# Designing a nanobody against a Holophagaceae carrier domain-containing protein

The target is a carrier domain-containing protein from Holophagaceae: MPPKTQDEILQWVRAALKTNFQLDPRSVHLDSNLFTDLGLDSIDEVELAQHMQEFTGRRLAPDDFRVLCTVEDVVLSVQKMLEA

The starting nanobody, numbered sequentially along its chain: QVQLQESGGGLVQAGGSLRLSCAASGNISNINDMGWYRQAPGKEREFVASIDSGGITRYADSVKGRFTISRDNAKNTVYLQMNSLKPEDTAVYYCAVIGWDESNGDLLTVYWGQGTQVTVSS

Folding the sequences together gives this model.
């Protein structure tokens, strides 16, 4: 399978945030902070990480979880997981 | 296989202070975030504070400037110093620990404490 583009991954992120956290996809941008802008606490971020693992079929390493601050961080992490 | 030992709750007058602690032990190989949530009667559980393994803290707006979270990584213990307590801080406080559970396929897992009651009288 060819690798997904960052735009395709962003579309997935927006859908996941809408479905699981009831967030409006039009309010979700690459620079959106998961906590301060989107209201996701650490428990919500674990849930998001579980969806990332389901989507990619890969494990999210603890160090990669620790750096998730913005939507862009999520996109880049998903891209890294898909390329592994 | 993960045990959380909470302590430090109780009854205190408004303006007073309490210090909560929560020690994590058992089958956790990596602990990422440690934090506190609270639930008042008739309300949903709400975020209070968290601290990651590098010491970065987050606070709910309602507690900023009054509560301080800290951790001792060698003991896998998180602390919540609660100053200038108000009656609206009355709740059961739950420790939450996010860790990597090697015994369960190396998945990120959330562990919850049993809760400790904090009651602030006016």
């Amino acid at each position: 399978m060819p690798p997904k583009t960052q735009d395709e991954i962003l579309q997935w992120v927006r859908a996941a945030l809408k479905t699981n956290f009831q967030l409006d996809p039009r309010s979700v941008h690459l620079d959106s902070n998961l906590f301060t802008d989107l209201g996701l606490d650490s428990i919500d971020e674990v849930e998001l990480a579980q969806h990332m693992q389901e989507f990619t079929g890969r494990r999210l390493a603890p160090d990669d979880f620790r750096v998730l601050c913005t939507v862009e961080d999520v996109v880049l992490s998903v891209q890294k997981m898909l390329e592994a | 296989q993960v045990q959380l030992q909470e302590s430090g709750g109780g009854l205190v007058q408004a303006g007073g202070s309490l210090r909560l602690s929560c020690a994590a032990s058992g089958n956790i190989s990596n602990i990422n975030d440690m934090g506190w949530y609270r639930q008042a009667p008739g309300k949903e559980r709400e975020f209070v504070a968290s601290i990651d393994s590098g010491g970065i803290t987050r606070y709910a707006d309602s507690v900023k400037g009054r509560f301080t979270i800290s951790r001792d990584n060698a003991k896998n213990t998180v602390y919540l110093q609660m100053n200038s307590l108000k009656p609206e801080d009355t709740a059961v406080y739950y420790c939450a620990v996010i860790g990597w559970d090697e015994s369960n396929g190396d998945l990120l897992t959330v562990y919850w404490g049993q809760g400790t009651q904090v009651t602030v009288s006016s």

Every structure and every effect on binding here is computed by a model, not measured.

## CDR2 and CDR3

Step 1. Is changing S to G at position 50 and G to T at 105 likely to harm binding?

Prediction: No, it is likely neutral. The binder's S50 only grazes the target's S42, and glycine loses that contact. Position 105 brushes the target's R59 either way. Little seems at stake, and the starting design remains the reference, the best so far.

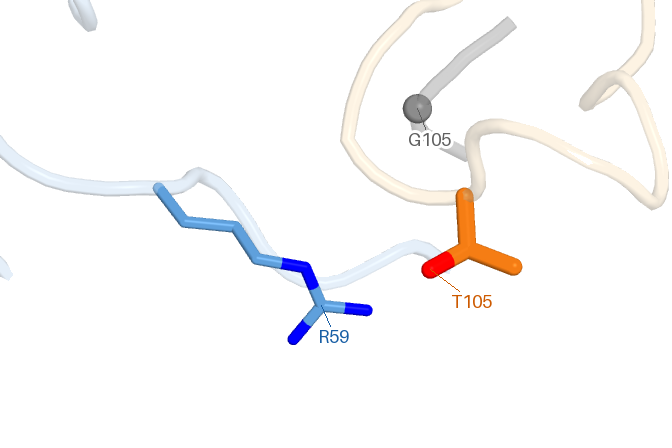
G to T at position 105 near the target's R59, with the old binder laid onto the new pose (old side chain gray, new orange, target blue). These views use one predicted model apiece and draw its polar contacts as dashes; the text counts only contacts that most of the models share.

Step 2. What do D to I at position 52 and A to L at 96 do to binding?

Prediction: Binding improves, and this becomes the reference. Alanine hardly reaches the target's I43, whereas leucine packs against it, a good hydrophobic match. The binder's I98 leaves I43, its S50 gains a hydrogen bond to the target's S42, and its new I52 grazes the target's R66. Leucine is the likelier contributor, though the changes come together.

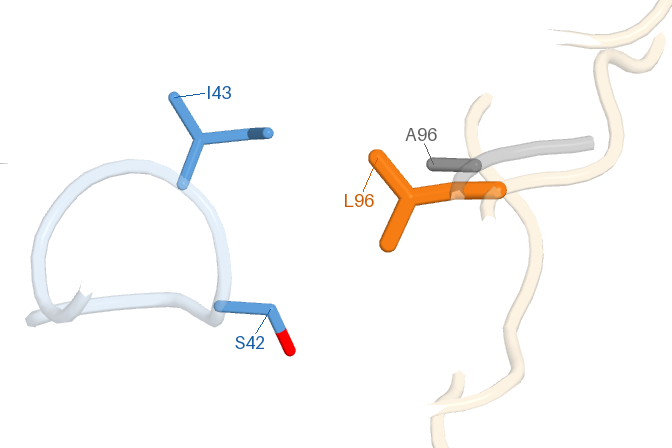
A to L at position 96, beside the target's S42 and I43.

Step 3. Imagine the reference with N to F at position 30 and L to F at 96. How would its affinity compare?

Prediction: It would be lower. The binder's F30 packs against the target's R66, but F96 trades the target's I43 for the polar S42, and the binder's D33 loses its hydrogen bond to that serine. A rigid ring may fit here less well than leucine. Neither change is kept.

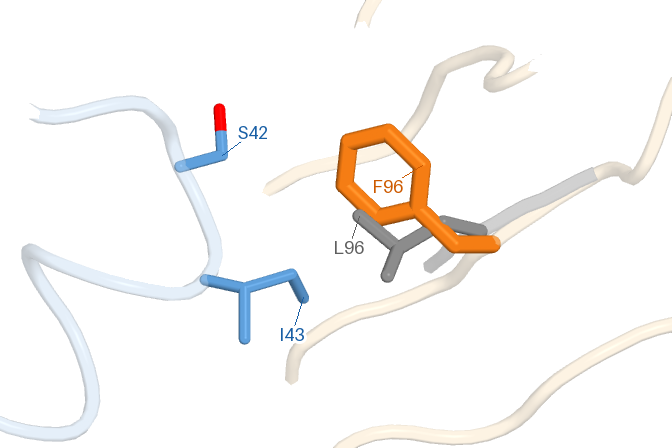
L to F at position 96, beside the target's S42 and I43.

## CDR1 and the target's P62 to R66

Step 4. Does a variant with N to L at position 32 and D to S at 33 gain or lose affinity?

Prediction: It loses affinity, so the reference stands. Leucine packs against the target's F65 and R66 but cannot make asparagine's hydrogen bond to R66. Serine gives up aspartate's bond to the target's S42, and the binder's W100 leaves F65. New packing between the binder's S53 and R66 apparently falls short of compensating.

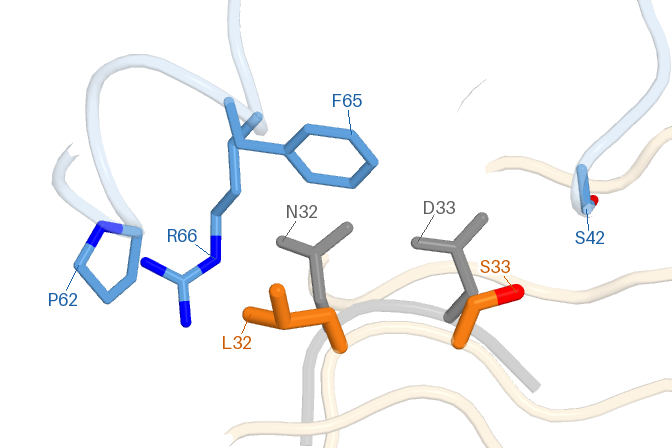
N to L at position 32 and D to S at 33, with the target's S42, P62, F65 and R66.

Step 5. Are N to L at position 32 and G to Y at 105 likely to be harmful?

Prediction: Yes, and both are dropped. Again L32 exchanges a hydrogen bond to the target's R66 for packing, and the binder's W100 leaves the target's F65. Position 105 loses its backbone bond to the target's R59, while the binder's D33 and Y37 lose bonds to the target's S42 and I43. The disturbance spreads beyond the changed positions.

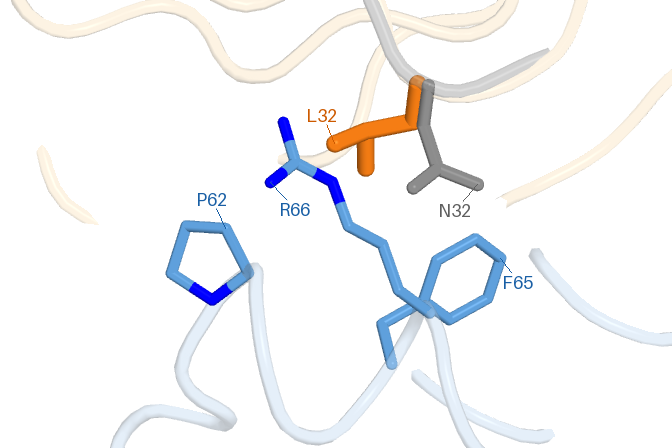
N to L at position 32, with the target's P62, F65 and R66.

Step 6. What is the effect of S to K at position 53, L to Q at 96 and G to Y at 105?

Prediction: Binding suffers badly, and the reference stays. The model cannot place this variant reliably, so only the old contacts offer clues. Lysine may bring positive charge near the target's R66, glutamine puts a polar group where leucine met the target's I43, and tyrosine replaces a glycine bonded to the target's R59.

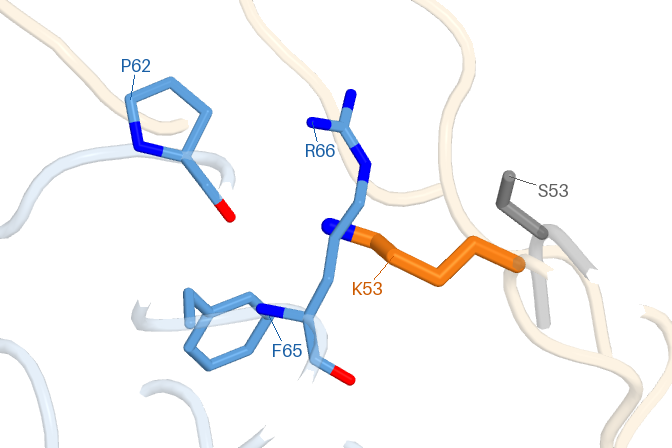
S to K at position 53 near the target's P62, F65 and R66, with the variant laid onto the earlier design's pose.

Step 7. How would affinity compare with N to Y at position 30, W to H at 100 and G to Y at 105?

Prediction: It would fall below the reference, which is retained. The binder's Y30 packs against the target's R66, but histidine, smaller than tryptophan, keeps the target's P62 while losing F65. The binder's Y105 has no lasting contact, and its S50 loses the bond to the target's S42. Any of these losses could matter.

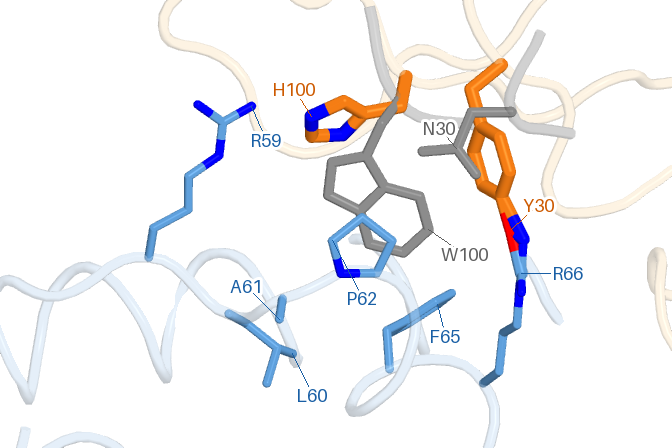
W to H at position 100 and N to Y at 30, with the target's R59 to P62, F65 and R66.

## The target's S42 to V46 helix

Step 8. Do D to E at position 33 and L to G at 107 raise or lower affinity?

Prediction: They raise it, giving a new reference. Glutamate keeps the hydrogen bond to the target's S42, although it sits near the like-charged E45. Position 107 just brushes the target's R59 before and after. The contacts don't explain the gain.

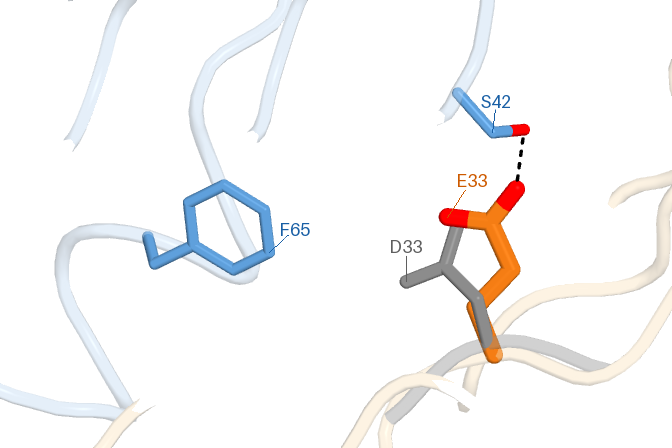
D to E at position 33, with the target's S42 and F65.

Step 9. Are E to D at position 33 and G to P at 107 likely to hurt binding?

Prediction: Yes, so E33 and G107 stay in the binder. Aspartate still bonds to the target's S42 and avoids the repulsion from E45, but the binder's Y37 loses its bond to the S42 backbone. Proline drifts from the target's R59 and may restrict the loop's shape.

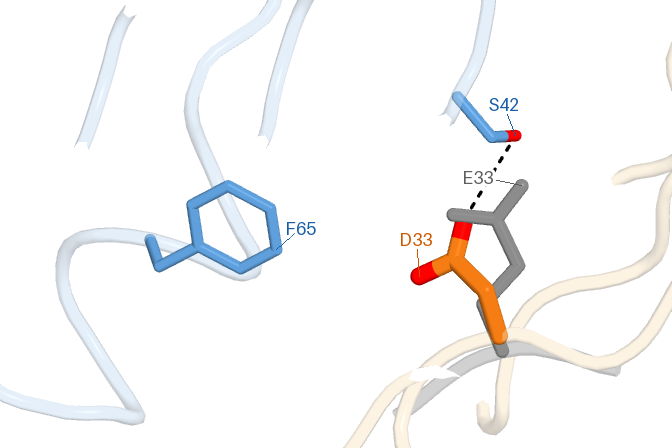
E to D at position 33, with the target's S42 and F65.

Step 10. How does binding respond to S to L at position 53, Y to F at 59 and I to L at 98?

Prediction: It suffers, and none is carried forward. Position 53 still packs against the target's R66, and position 59 still grazes the target's F35. The visible shift is at 98, where leucine keeps the target's V46 but swaps S42 for F65. Isoleucine's branching may suit this helix better.

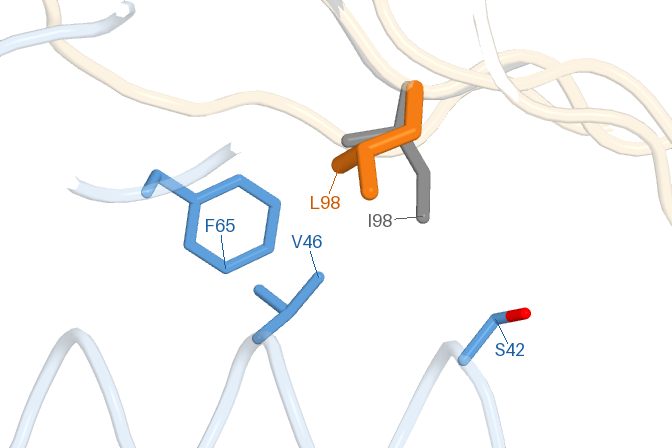
I to L at position 98, with the target's S42, V46 and F65.

Step 11. Picture the reference with N to F at position 30 and I to Y at 98. Where would its affinity stand?

Prediction: Far lower, with no trustworthy pose, so the reference holds. Phenylalanine cannot make the hydrogen bond that the binder's N30 now forms with the target's R66. Tyrosine may be too bulky for isoleucine's place against the target's S42 and V46.

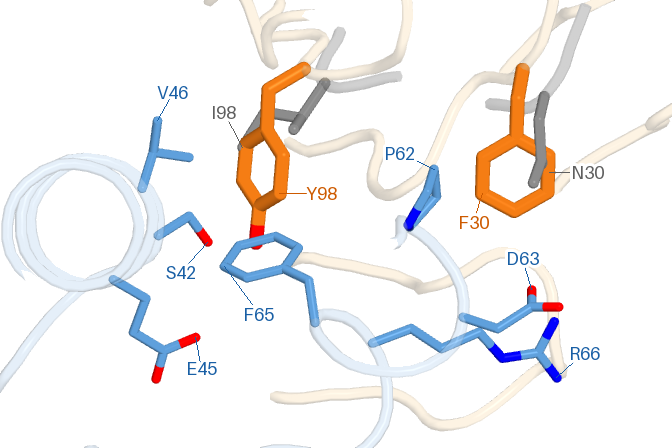
I to Y at position 98 and N to F at 30, with target residues including S42, V46, F65 and R66.

Step 12. Is affinity gained or lost with L to A at position 96 and G to T at 107?

Prediction: It is lost, and both changes are discarded. Alanine no longer reaches the target's I43, and threonine loses the faint contact with the target's R59. The binder's Y37 also loses hydrogen bonds to the target's D41 and S42. Together with step 2, this suggests that leucine fills a useful space.

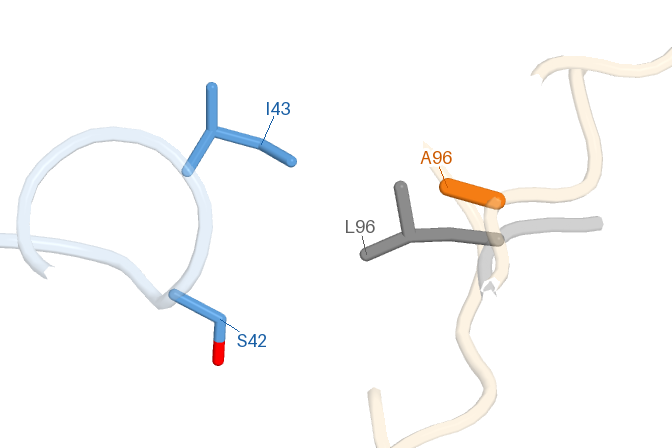
L to A at position 96, beside the target's S42 and I43.

## The target's F35 and E45

Step 13. Are N to D at position 30 and R to V at 58 likely to be harmful?

Prediction: Yes, severely, and the reference is unchanged. The binder's D30 gains a salt bridge to the target's R66. But valine, short and uncharged, forfeits arginine's salt bridge to the target's E45 and most of its packing on F35. The binder's F47 leaves F35 too. Losing the arginine is the probable cause.

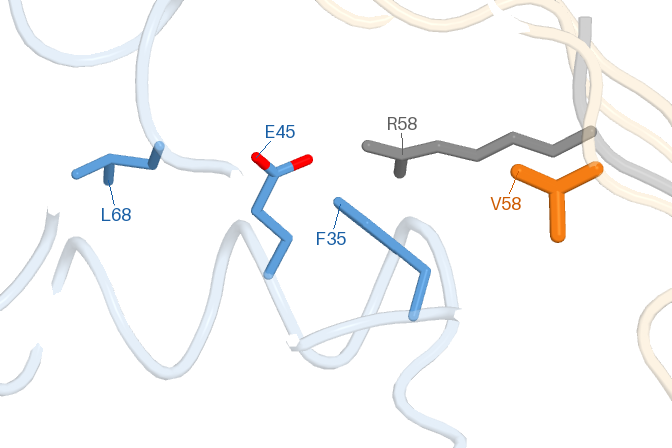
R to V at position 58, with the target's F35, E45 and L68.

Step 14. What happens to binding with R to V at position 58, W to V at 100 and D to Q at 106?

Prediction: It suffers greatly, and all are set aside. No dependable pose emerges. The variant removes both the arginine that held the target's F35 and E45 and the tryptophan on the target's P62. These probably matter more than the binder's D106, which only skimmed the target's R59.

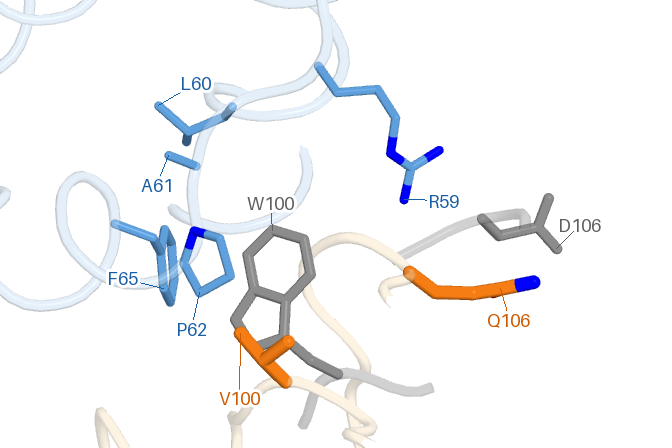
W to V at position 100 and D to Q at 106, with the target's R59 to P62 and F65.

## CDR3 and the target's R59 loop

Step 15. How would a version with N to I at position 32, N to S at 104 and D to W at 106 compare in affinity?

Prediction: It would be higher, making this the reference. Where aspartate hardly touched the target, tryptophan's broad ring lies across the target's Q53, E54, G57, R58 and R59. The binder's S104 and E102 gain backbone hydrogen bonds to R59, though its L108 leaves the target's V46. The binder's I32 extends its packing from the target's F65 to P62 and R66. Tryptophan adds the broadest new contact, but no change is tested alone.

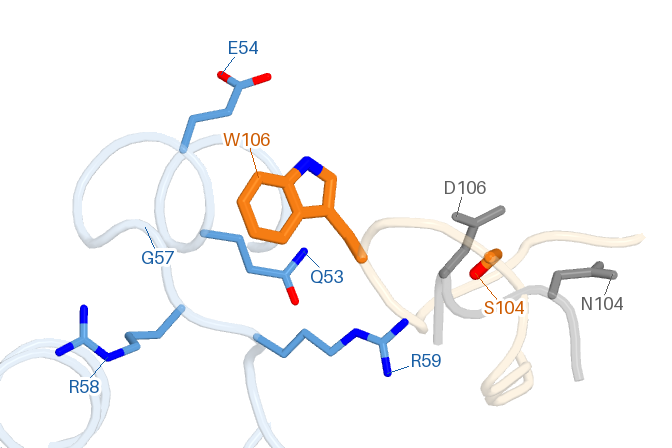
D to W at position 106 and N to S at 104, with the target's Q53, E54, G57, R58 and R59.

Step 16. Do Y to F at position 59, I to A at 98 and V to I at 110 gain or lose affinity?

Prediction: They lose a great deal, so the reference remains. Positions 59 and 110 keep their contacts, but alanine at 98 leaves the target's S42 and scarcely reaches V46. The binder's E102 and W106 also lose contacts with the target's R59. A gap at 98 may unsettle CDR3, despite new packing by the binder's E33 and L108.

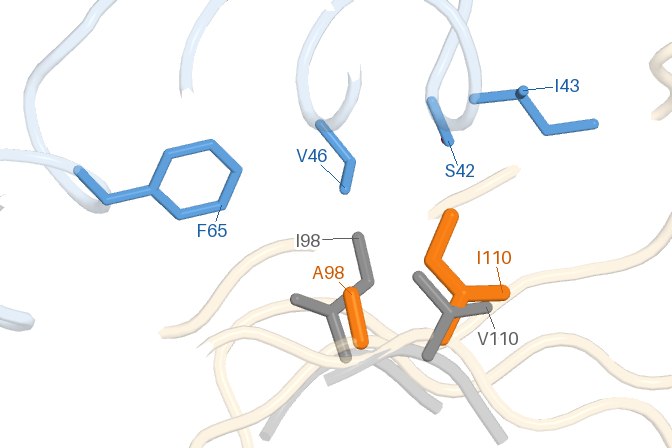
V to I at position 110 and I to A at 98, with the target's S42, I43, V46 and F65.

Step 17. Are G to Y at position 105 and L to V at 108 likely to harm binding?

Prediction: Yes, and neither is kept. Tyrosine retains the backbone bond to the target's R59, while valine packs against the target's V46 instead of F65. The binder's W106 comes away from the target's G57, R58 and R59, suggesting that its placement depends on its neighbours.

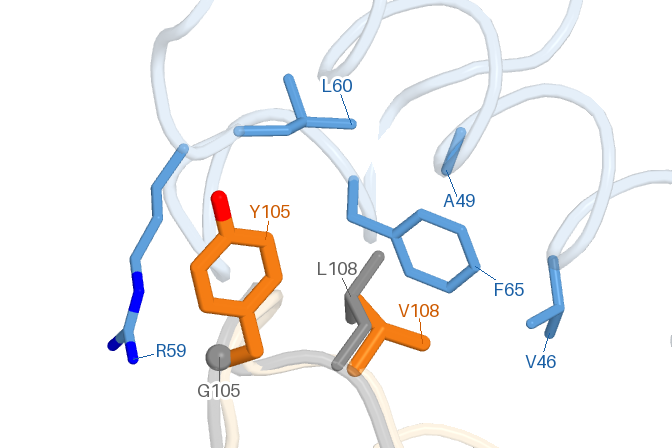
L to V at position 108 and G to Y at 105, with the target's V46, A49, R59, L60 and F65.

## What the target wants

The best design combines the changes from steps 2, 8 and 15. It has a confidently modelled interface and is predicted to bind far better than the start.

Its sequence: QVQLQESGGGLVQAGGSLRLSCAASGNISNIIEMGWYRQAPGKEREFVASIISGGITRYADSVKGRFTISRDNAKNTVYLQMNSLKPEDTAVYYCLVIGWDESSGWGLTVYWGQGTQVTVSS

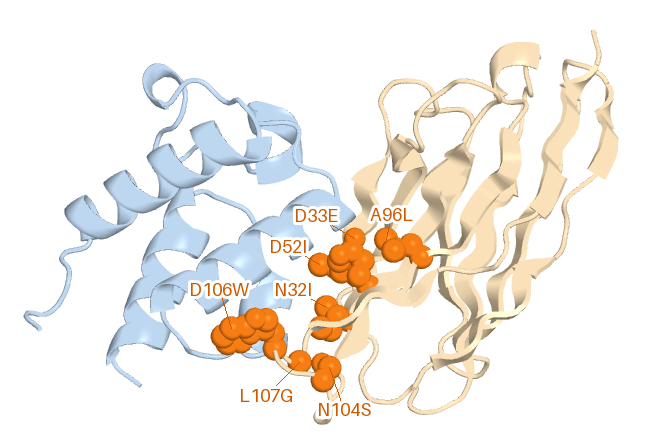
The final complex, with the target pale blue, the binder pale orange and side chains that differ from the start as orange spheres.

The predictions favor aliphatic side chains against the target's I43 and V46: the binder's L96, I98 and V110, joined on I43 by the framework's Y37 and W112. Size and shape seem to matter, since every variant replacing L96 or I98 fares worse.

Nearby, they favor polar partners for the target's D41 and S42, supplied by the binder's E33, Y37 and S50. A long, positive side chain at binder position 58 pairs with the target's E45 and, alongside the binder's F47, covers the target's F35.

Across the target's Q53 to R66, they favor tryptophans at binder positions 100 and 106, backbone hydrogen bonds to the target's R59, and hydrophobic cover for the target's F65 from the binder's I32 and L108.

The predictions argue against shrinking the binder's R58 or W100, and against aromatics at 30, leucine at 32 or tyrosine at 105. Each appears only alongside other changes, so these cautions are inferences.